# Changes to an antibody Fv against a Streptomyces acyl carrier protein

Target, Streptomyces acyl carrier protein: MDRAEIEERVINLLAEAVVVPREDVEDLRTDLREDLGVDSMDYVELITVLERDLGQQVEREELAYVRTVGDVVDLVQRLVSRRDAAAGAAAGTNAAADAPATAAG

Starting Fv: VH: EVKLHQSGAELVNPGASVKISCKAPGYSSNDDIFEWVKQRPGHGLEWIGEIILRWEFPNYNEKFKDKATFTADTSSNTAYMQLSSLTSDDSAVYYCAKSTSDYWGQGTTVTVSS VL: DIELTQSPSSMYASLGERVTITCKASQDIYNNLNWFQQKPGKSPKTLIYHASNKADGVPSRFSGSGSGQDYSLIISSLEFEDMGIYYCLQKSFFRSTFGGGTKLELK

A model of the two together, with the target as the first chain:
Amino acid sequence: MDRAEIEERVINLLAEAVVVPREDVEDLRTDLREDLGVDSMDYVELITVLERDLGQQVEREELAYVRTVGDVVDLVQRLVSRRDAAAGAAAGTNAAADAPATAAG
Amino acid sequence: EVKLHQSGAELVNPGASVKISCKAPGYSSNDDIFEWVKQRPGHGLEWIGEIILRWEFPNYNEKFKDKATFTADTSSNTAYMQLSSLTSDDSAVYYCAKSTSDYWGQGTTVTVSS
Amino acid sequence: DIELTQSPSSMYASLGERVTITCKASQDIYNNLNWFQQKPGKSPKTLIYHASNKADGVPSRFSGSGSGQDYSLIISSLEFEDMGIYYCLQKSFFRSTFGGGTKLELK
């Protein structure tokens, strides 16, 4: 998933989550609190959806830097990179598990 | 009918610290957000801040940043607020509230002796 | 910080009267406004969340309305048990703010 696709998905997610027109969230400099009125419940729900959809956990240290739509895009890009690294490790593990030990047995 | 349970009243000397607990009974969720509210006698409600239990991630009203410290114990679904360097202005009832269920604690009265 | 101006600070009303309490925010708060009732010596009780949604167990005579910066709590027909102090709260990440309160007394 490239950056442009991540941006598109984040914009759509935020517009749905805060129930605003898409154009209100298209500027990546848009502040979640000051411009969109995101509260703590919305924030937890957003992060929970992202974690579920990407199969990756967000660390508390990452939360402090998420203020704008662009910060959410950056977070998602980081989570996608984690997922892809985990998938690459799992694919390598599956190839080894699928290897001769099982077939020899 | 299910309410948050706060620790009991405190009578303390100036300069001391107190730690107030707030427990959500019959329910354990790392997604809980606990809020803390101050009410001095004859005054309105004042928001102190909140803590996201799952991450132990606190957010403070700037006015209280050097007064209050939030911690949490996710295994017991309990939030804590420590008030430090107490003065008579800190004498108040302190409430906790749980944002996910809109429940409130019964309040904890803190009295700072003169 | 977002400031809430709550009006009136106190009022008298008769049983059965329609009561309106207002809360004006210093900026758009996107319907992130809650209303609370507090009776003497008791904890606050949530009445309305997200500007217009009634909390569980809140009588049908209570309603919330508004958008942008201007919000109202409405009691369609005042009952004796409705006396107390009403607060609005804007909910935001990091810096929630209470209104000053409205004391509602029976005439």

The site runs from the helical residues R33 to L36, through the loop G37 to D39, and along the helix from S40 to E51, with a further patch around R60, L63 and A64. The light chain faces the acidic stretch around the loop. The heavy chain covers the more hydrophobic surface formed by M41, V44, I47 and L63.

Binder residues carry H: for the heavy chain or L: for the light chain, and target residues have no prefix. Numbering is sequential along each chain. All structures and outcomes here come from computation, not measurement. Each mutant is built on and compared with the reference, the best design so far.

## 1. L:F93L

In CDR-L3, L:F93 rests against S40 and Y43 and forms a backbone-to-backbone hydrogen bond with V38. For the L:F93L mutant, predicted binding improves greatly, and it becomes the reference.

Leucine keeps the V38 bond and fits against R33, D39 and Y43. Nearby, L:F94 gains a backbone hydrogen bond to S40 and contact with Y43, L:Y30 bonds to the E34 backbone, and L:R95 is no longer close to the like-charged R33. The smaller side chain may let the light chain settle more closely onto the site.

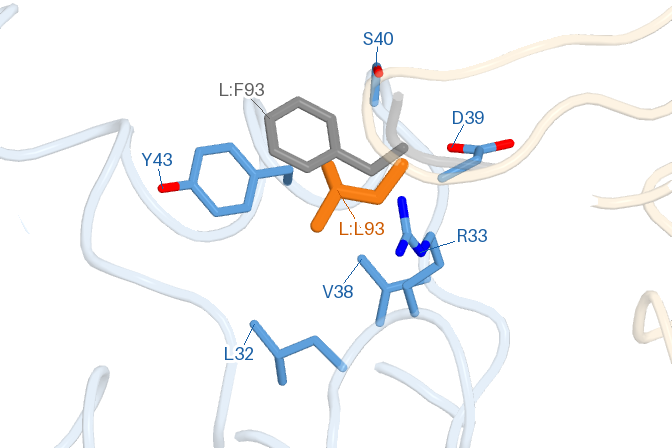
L:F93L near R33, V38, D39, S40 and Y43, with the old side chain in gray, the new one in orange and target residues in blue. Each close-up shows one of several predicted models, with close polar atoms joined by dashes; a bond that most other predictions lack is treated as absent in the text.

## 2. H:I52E

H:I52, in CDR-H2, touches V44. Introduced into the binder, H:I52E severely compromises the predicted affinity, so the reference stays.

The mutant cannot be placed reliably on the target. A likely cause is the cost of burying a carboxylate against a hydrophobic valine.

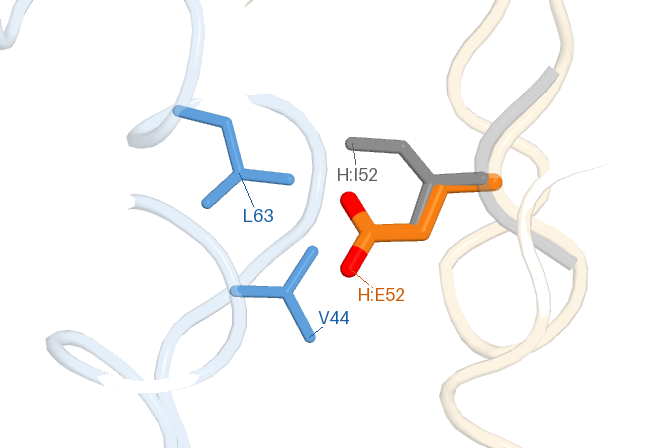
H:I52E overlaid on the reference pose, with V44 and L63.

## 3. L:L93N

L:L93 lies against R33, D39 and Y43, with its backbone bonded to V38. The expected effect of L:L93N on affinity is strongly detrimental, and leucine is kept.

The modelled pose is too uncertain to assign contacts. Asparagine is close to leucine in size but polar, which suggests that this position needs a nonpolar surface as well as a suitable volume.

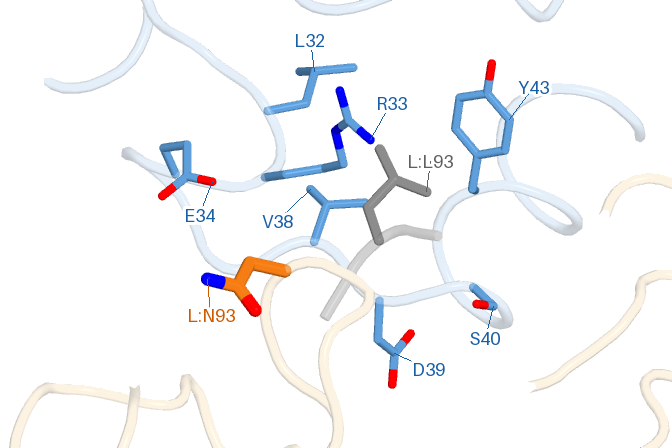
L:L93N with R33, V38, D39 and Y43.

## 4. H:T100A and L:Y30E

H:T100 in CDR-H3 contacts M41. L:Y30 in CDR-L1 lies along E34 to G37 and hydrogen-bonds to the backbones of E34 and D35. After both changes, the modelled interface is plausibly less stable, and neither is carried forward.

Alanine only grazes M41, glutamate retains just the G37 contact, and H:D31 loses touch with V44. Reduced packing and an added negative charge near an acidic stretch could both contribute, but the two changes cannot be separated.

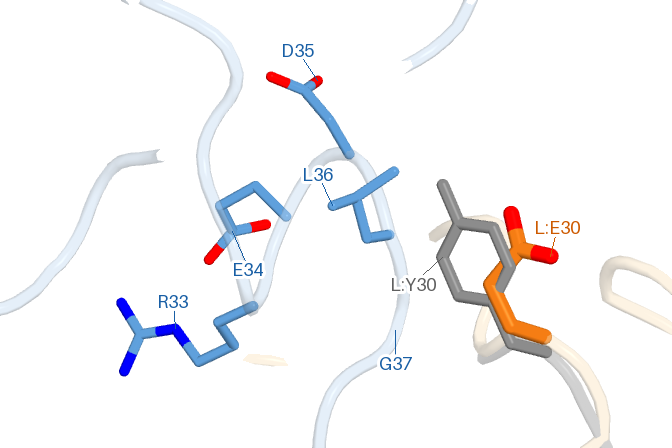
L:Y30E beside the target stretch from R33 to G37.

## 5. L:N32K

L:N32, in CDR-L1, hydrogen-bonds to the G37 backbone. For the L:N32K mutant, binding is predicted to improve, making it the new reference.

Lysine preserves that bond, lies against D39 and forms salt bridges with D39 and D42. Its length and positive charge probably let it engage carboxylates that asparagine leaves unpaired.

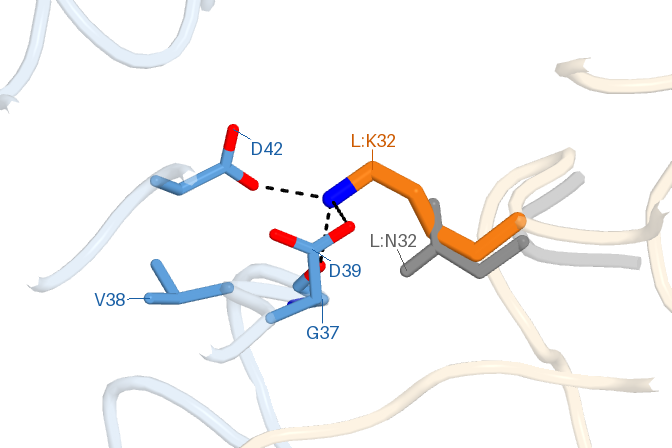
L:N32K with G37, V38, D39 and D42.

## 6. L:Y30F

In the reference, L:Y30 bonds to the E34 and D35 backbones and rests on D35, L36 and G37. Introducing L:Y30F leaves the computed affinity about the same, and the reference keeps tyrosine.

Phenylalanine loses the hydrogen bonds but covers E34 through G37. The ring seems to supply most of this position's value, perhaps because the hydroxyl bonds about as well to water as to the target.

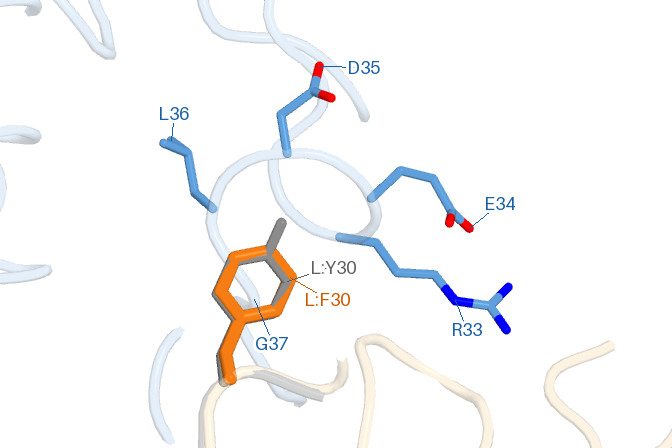
L:Y30F with E34, D35, L36 and G37.

## 7. H:F57L

H:F57, in CDR-H2, sits against L63 and A64. The predicted effect of H:F57L on affinity is detrimental, so the change is dropped.

Leucine reaches L63 but not A64. Hydrophobic character alone appears insufficient here, and the broader ring probably spans the patch better.

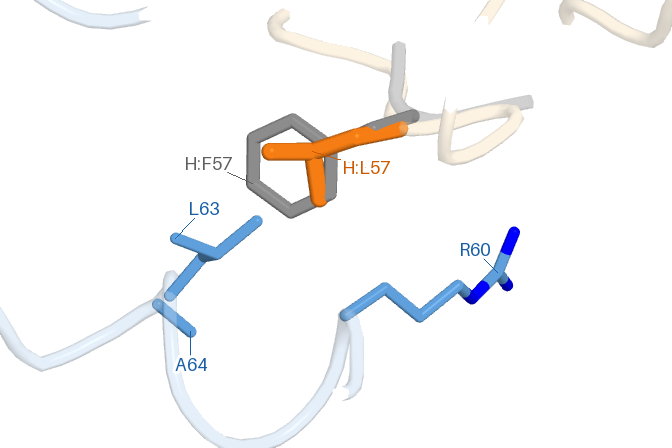
H:F57L with R60, L63 and A64.

## 8. H:W55I

H:W55, also in CDR-H2, nestles among I47, R60 and L63 and hydrogen-bonds to the V58 backbone. After H:W55I, the interface is predicted to be far less stable, and tryptophan stays.

Only the L63 contact survives. Isoleucine has neither the wide face of the indole nor its NH donor, and losing both likely explains the size of the drop.

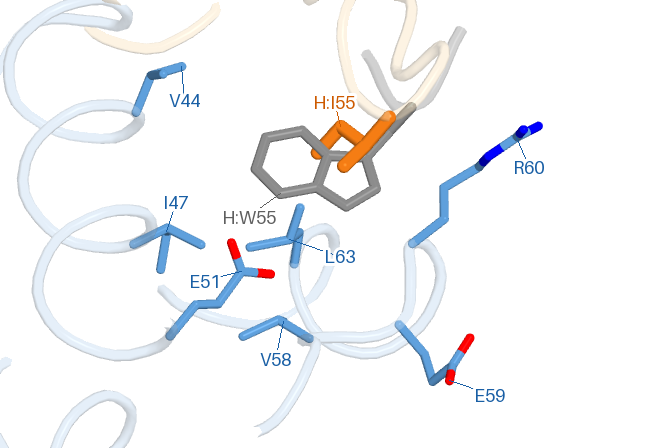
H:W55I with I47, V58, R60 and L63.

## 9. L:Y30L

L:Y30 covers D35 to G37 while bonding to the E34 and D35 backbones. For the L:Y30L mutant, predicted binding deteriorates, leaving the reference unchanged.

Leucine touches only L36 and G37. Phenylalanine also lacks the hydrogen bonds and is tolerated, so the loss more likely comes from removing the flat ring that extends over D35.

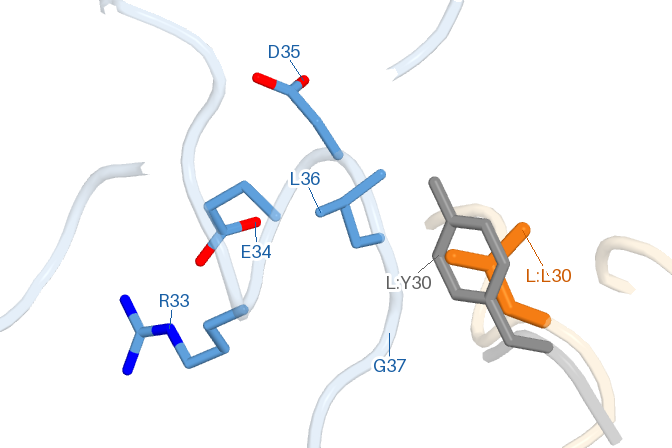
L:Y30L alongside E34, D35, L36 and G37.

## 10. H:E56Y and L:K32E

H:E56 in CDR-H2 bonds to R60 through its own backbone. L:K32 bonds to the G37 backbone and pairs with D39 and D42. Together, the changes give a much weaker predicted affinity, and both are discarded.

H:Y56 retains the backbone bond. L:E32 still touches D39, but it loses the G37 bond and puts a negative charge beside D39 and D42. Repulsion in place of salt bridges is the likeliest explanation, consistent with mutant 5, although a contribution from H:E56Y cannot be excluded.

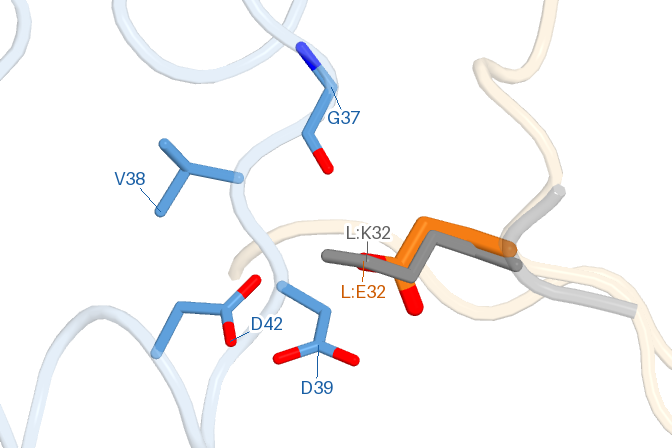
L:K32E with G37, D39 and D42.

## 11. H:W55D

The indole of H:W55 contacts I47, R60 and L63, and the residue bonds to the V58 backbone. The expected effect of H:W55D on affinity is severely detrimental, so the reference stands.

No dependable pose emerges. Aspartate could in principle pair with R60, but it is short and poorly suited to I47 and L63. As with isoleucine, the result points to a need for tryptophan's bulk and perhaps its hydrogen bond.

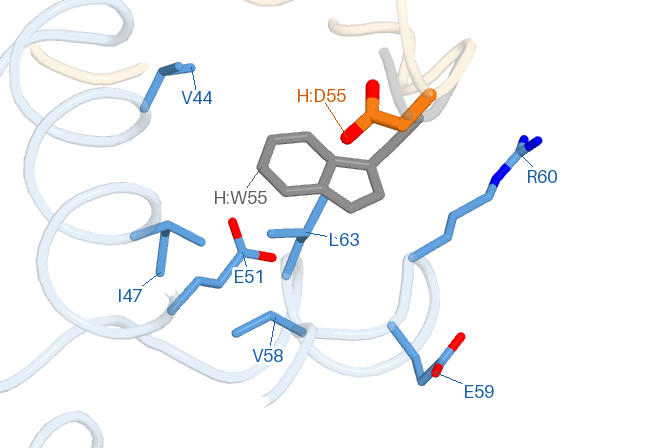
H:W55D overlaid on the reference pose, with I47, V58, R60 and L63.

## 12. H:F57T and L:Q27R

H:F57 covers L63 and A64, while L:Q27 in CDR-L1 hydrogen-bonds to E34. With both changes, the modelled interface is plausibly less stable, and neither is kept.

Threonine makes only glancing contact with R60 and L63. Arginine lies against E34, bonds to its backbone and forms a salt bridge with it. Given mutant 7, the missing ring plausibly outweighs any benefit from that pairing, but the effect of L:Q27R alone is unknown.

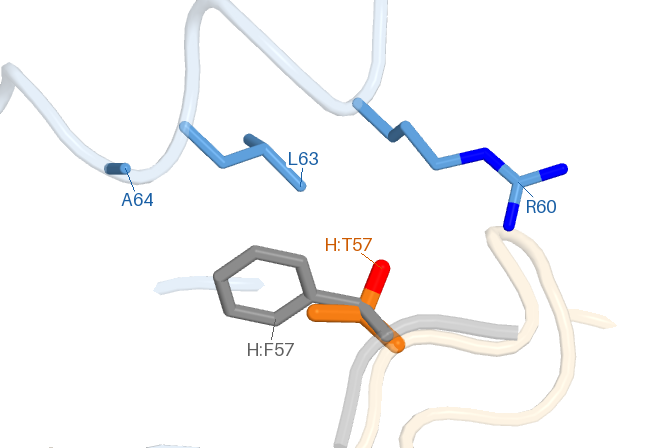
H:F57T with R60, L63 and A64.

## 13. H:R54H and L:S92G

H:R54 in CDR-H2 forms a salt bridge with E51, and L:S92 in CDR-L3 touches and hydrogen-bonds to R33. For this double mutant, predicted binding deteriorates sharply, and the reference is retained.

Its position on the target is uncertain. Histidine is shorter than arginine and mostly neutral, so it would probably lose the salt bridge, while glycine removes a side chain and may loosen CDR-L3. Either change or both could be responsible.

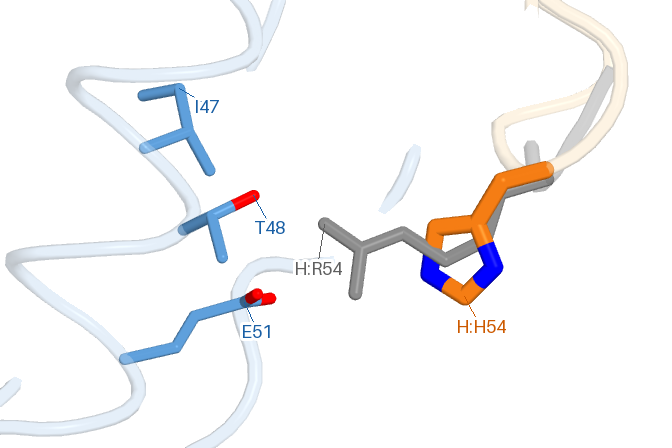
H:R54H overlaid on the reference pose, with I47, T48 and E51.

## 14. H:E56Q and L:F94V

The H:E56 backbone bonds to R60. L:F94 leans on Y43, and its backbone bonds to S40. Introduced together, the changes greatly compromise the computed affinity and are not carried forward.

H:Q56 keeps the R60 bond, whereas L:V94 loses S40 and Y43 and touches R33 instead. This suggests that the damage lies in CDR-L3. However, this mutant and mutant 10 both remove the charge of H:E56, which may also matter.

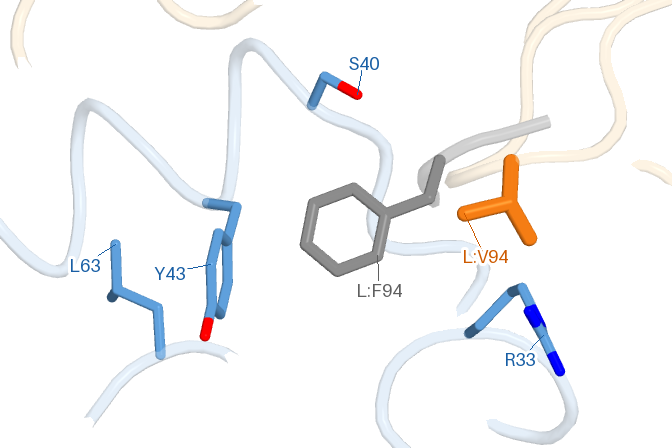
L:F94V with R33, S40, Y43 and L63.

## 15. H:D31T and H:I52F

H:D31 in CDR-H1 and H:I52 in CDR-H2 both contact V44. The predicted effect of the pair on affinity is beneficial, and both changes enter the reference.

Threonine lies along M41, V44, E45 and T48, while phenylalanine reaches S40, Y43 and V44. Broader coverage of this helix probably helps, as may removing a negative charge near E45. Neither change is tested alone, so the gain belongs to the pair.

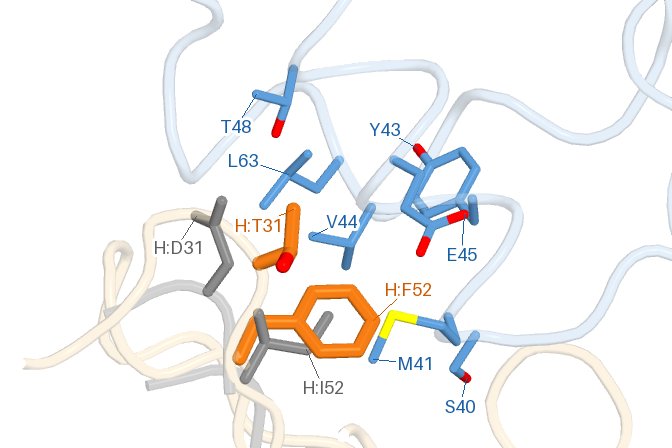
H:D31T and H:I52F with S40, M41, Y43, V44, E45 and T48.

## 16. L:L93F

L:L93 contacts R33, D39 and Y43 and shares a backbone hydrogen bond with V38. After L:L93F restores the starting residue, the interface is predicted to be far less stable, so leucine remains.

Phenylalanine keeps the same partners, so the local contacts do not explain the drop. In the heavy chain, H:T31 loses contact with E45 and H:R54 loses a hydrogen bond to T48. The larger ring may shift how the whole Fv sits, in keeping with mutant 1.

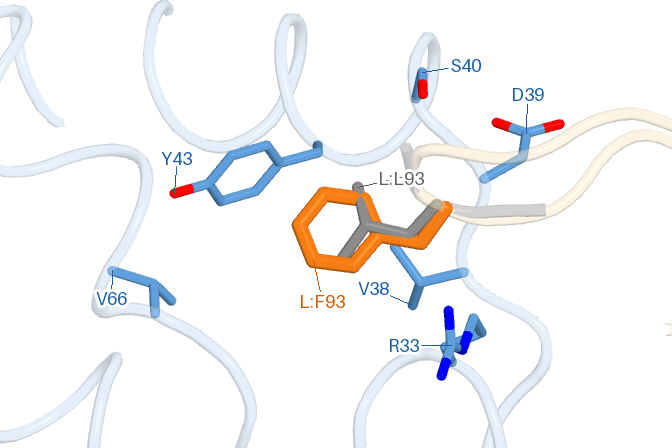
L:L93F with R33, V38, D39, S40 and Y43.

## The final design

The best design is mutant 15, which carries L:F93L, L:N32K, H:D31T and H:I52F. Its predicted binding is far better than that of the starting Fv, and its interface is modelled with confidence.

Final Fv: VH: EVKLHQSGAELVNPGASVKISCKAPGYSSNTDIFEWVKQRPGHGLEWIGEIFLRWEFPNYNEKFKDKATFTADTSSNTAYMQLSSLTSDDSAVYYCAKSTSDYWGQGTTVTVSS VL: DIELTQSPSSMYASLGERVTITCKASQDIYNKLNWFQQKPGKSPKTLIYHASNKADGVPSRFSGSGSGQDYSLIISSLEFEDMGIYYCLQKSLFRSTFGGGTKLELK

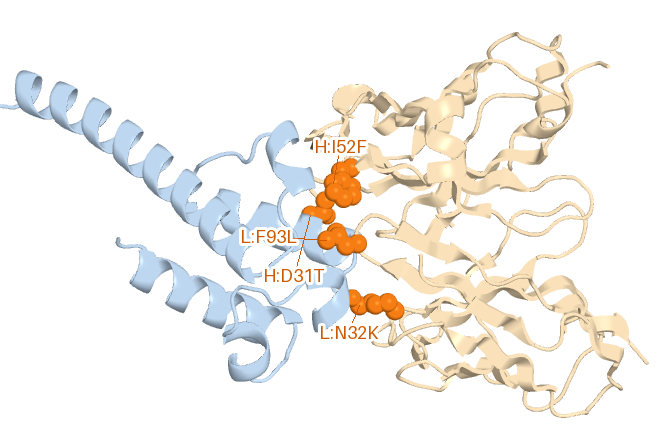
The whole final complex, with the target in pale blue, the binder in pale orange and the side chains that differ from the start as orange spheres.

## What this target wants from a binder

On the light chain, the predictions favor a medium-sized hydrophobic residue at L:93, where leucine does much better than either phenylalanine or asparagine. They also favor lysine at L:32 to pair with D39 and D42, and an aromatic ring at L:30, either tyrosine or phenylalanine, to cover D35 to G37.

On the heavy chain, they favor tryptophan at H:55 among I47, R60 and L63, and phenylalanine at H:57 across L63 and A64. Threonine at H:31 together with phenylalanine at H:52 suits the helix around V44. H:R54, L:S92 and L:F94 also appear worth keeping, although that evidence comes only from paired changes.

The predictions argue against shrinking the aromatic residues at H:55, H:57 and L:30, and against carboxylates facing the hydrophobic surface at H:52 or H:55. Paired changes further suggest avoiding negative charge at L:30 and L:32, beside the target's own acidic residues.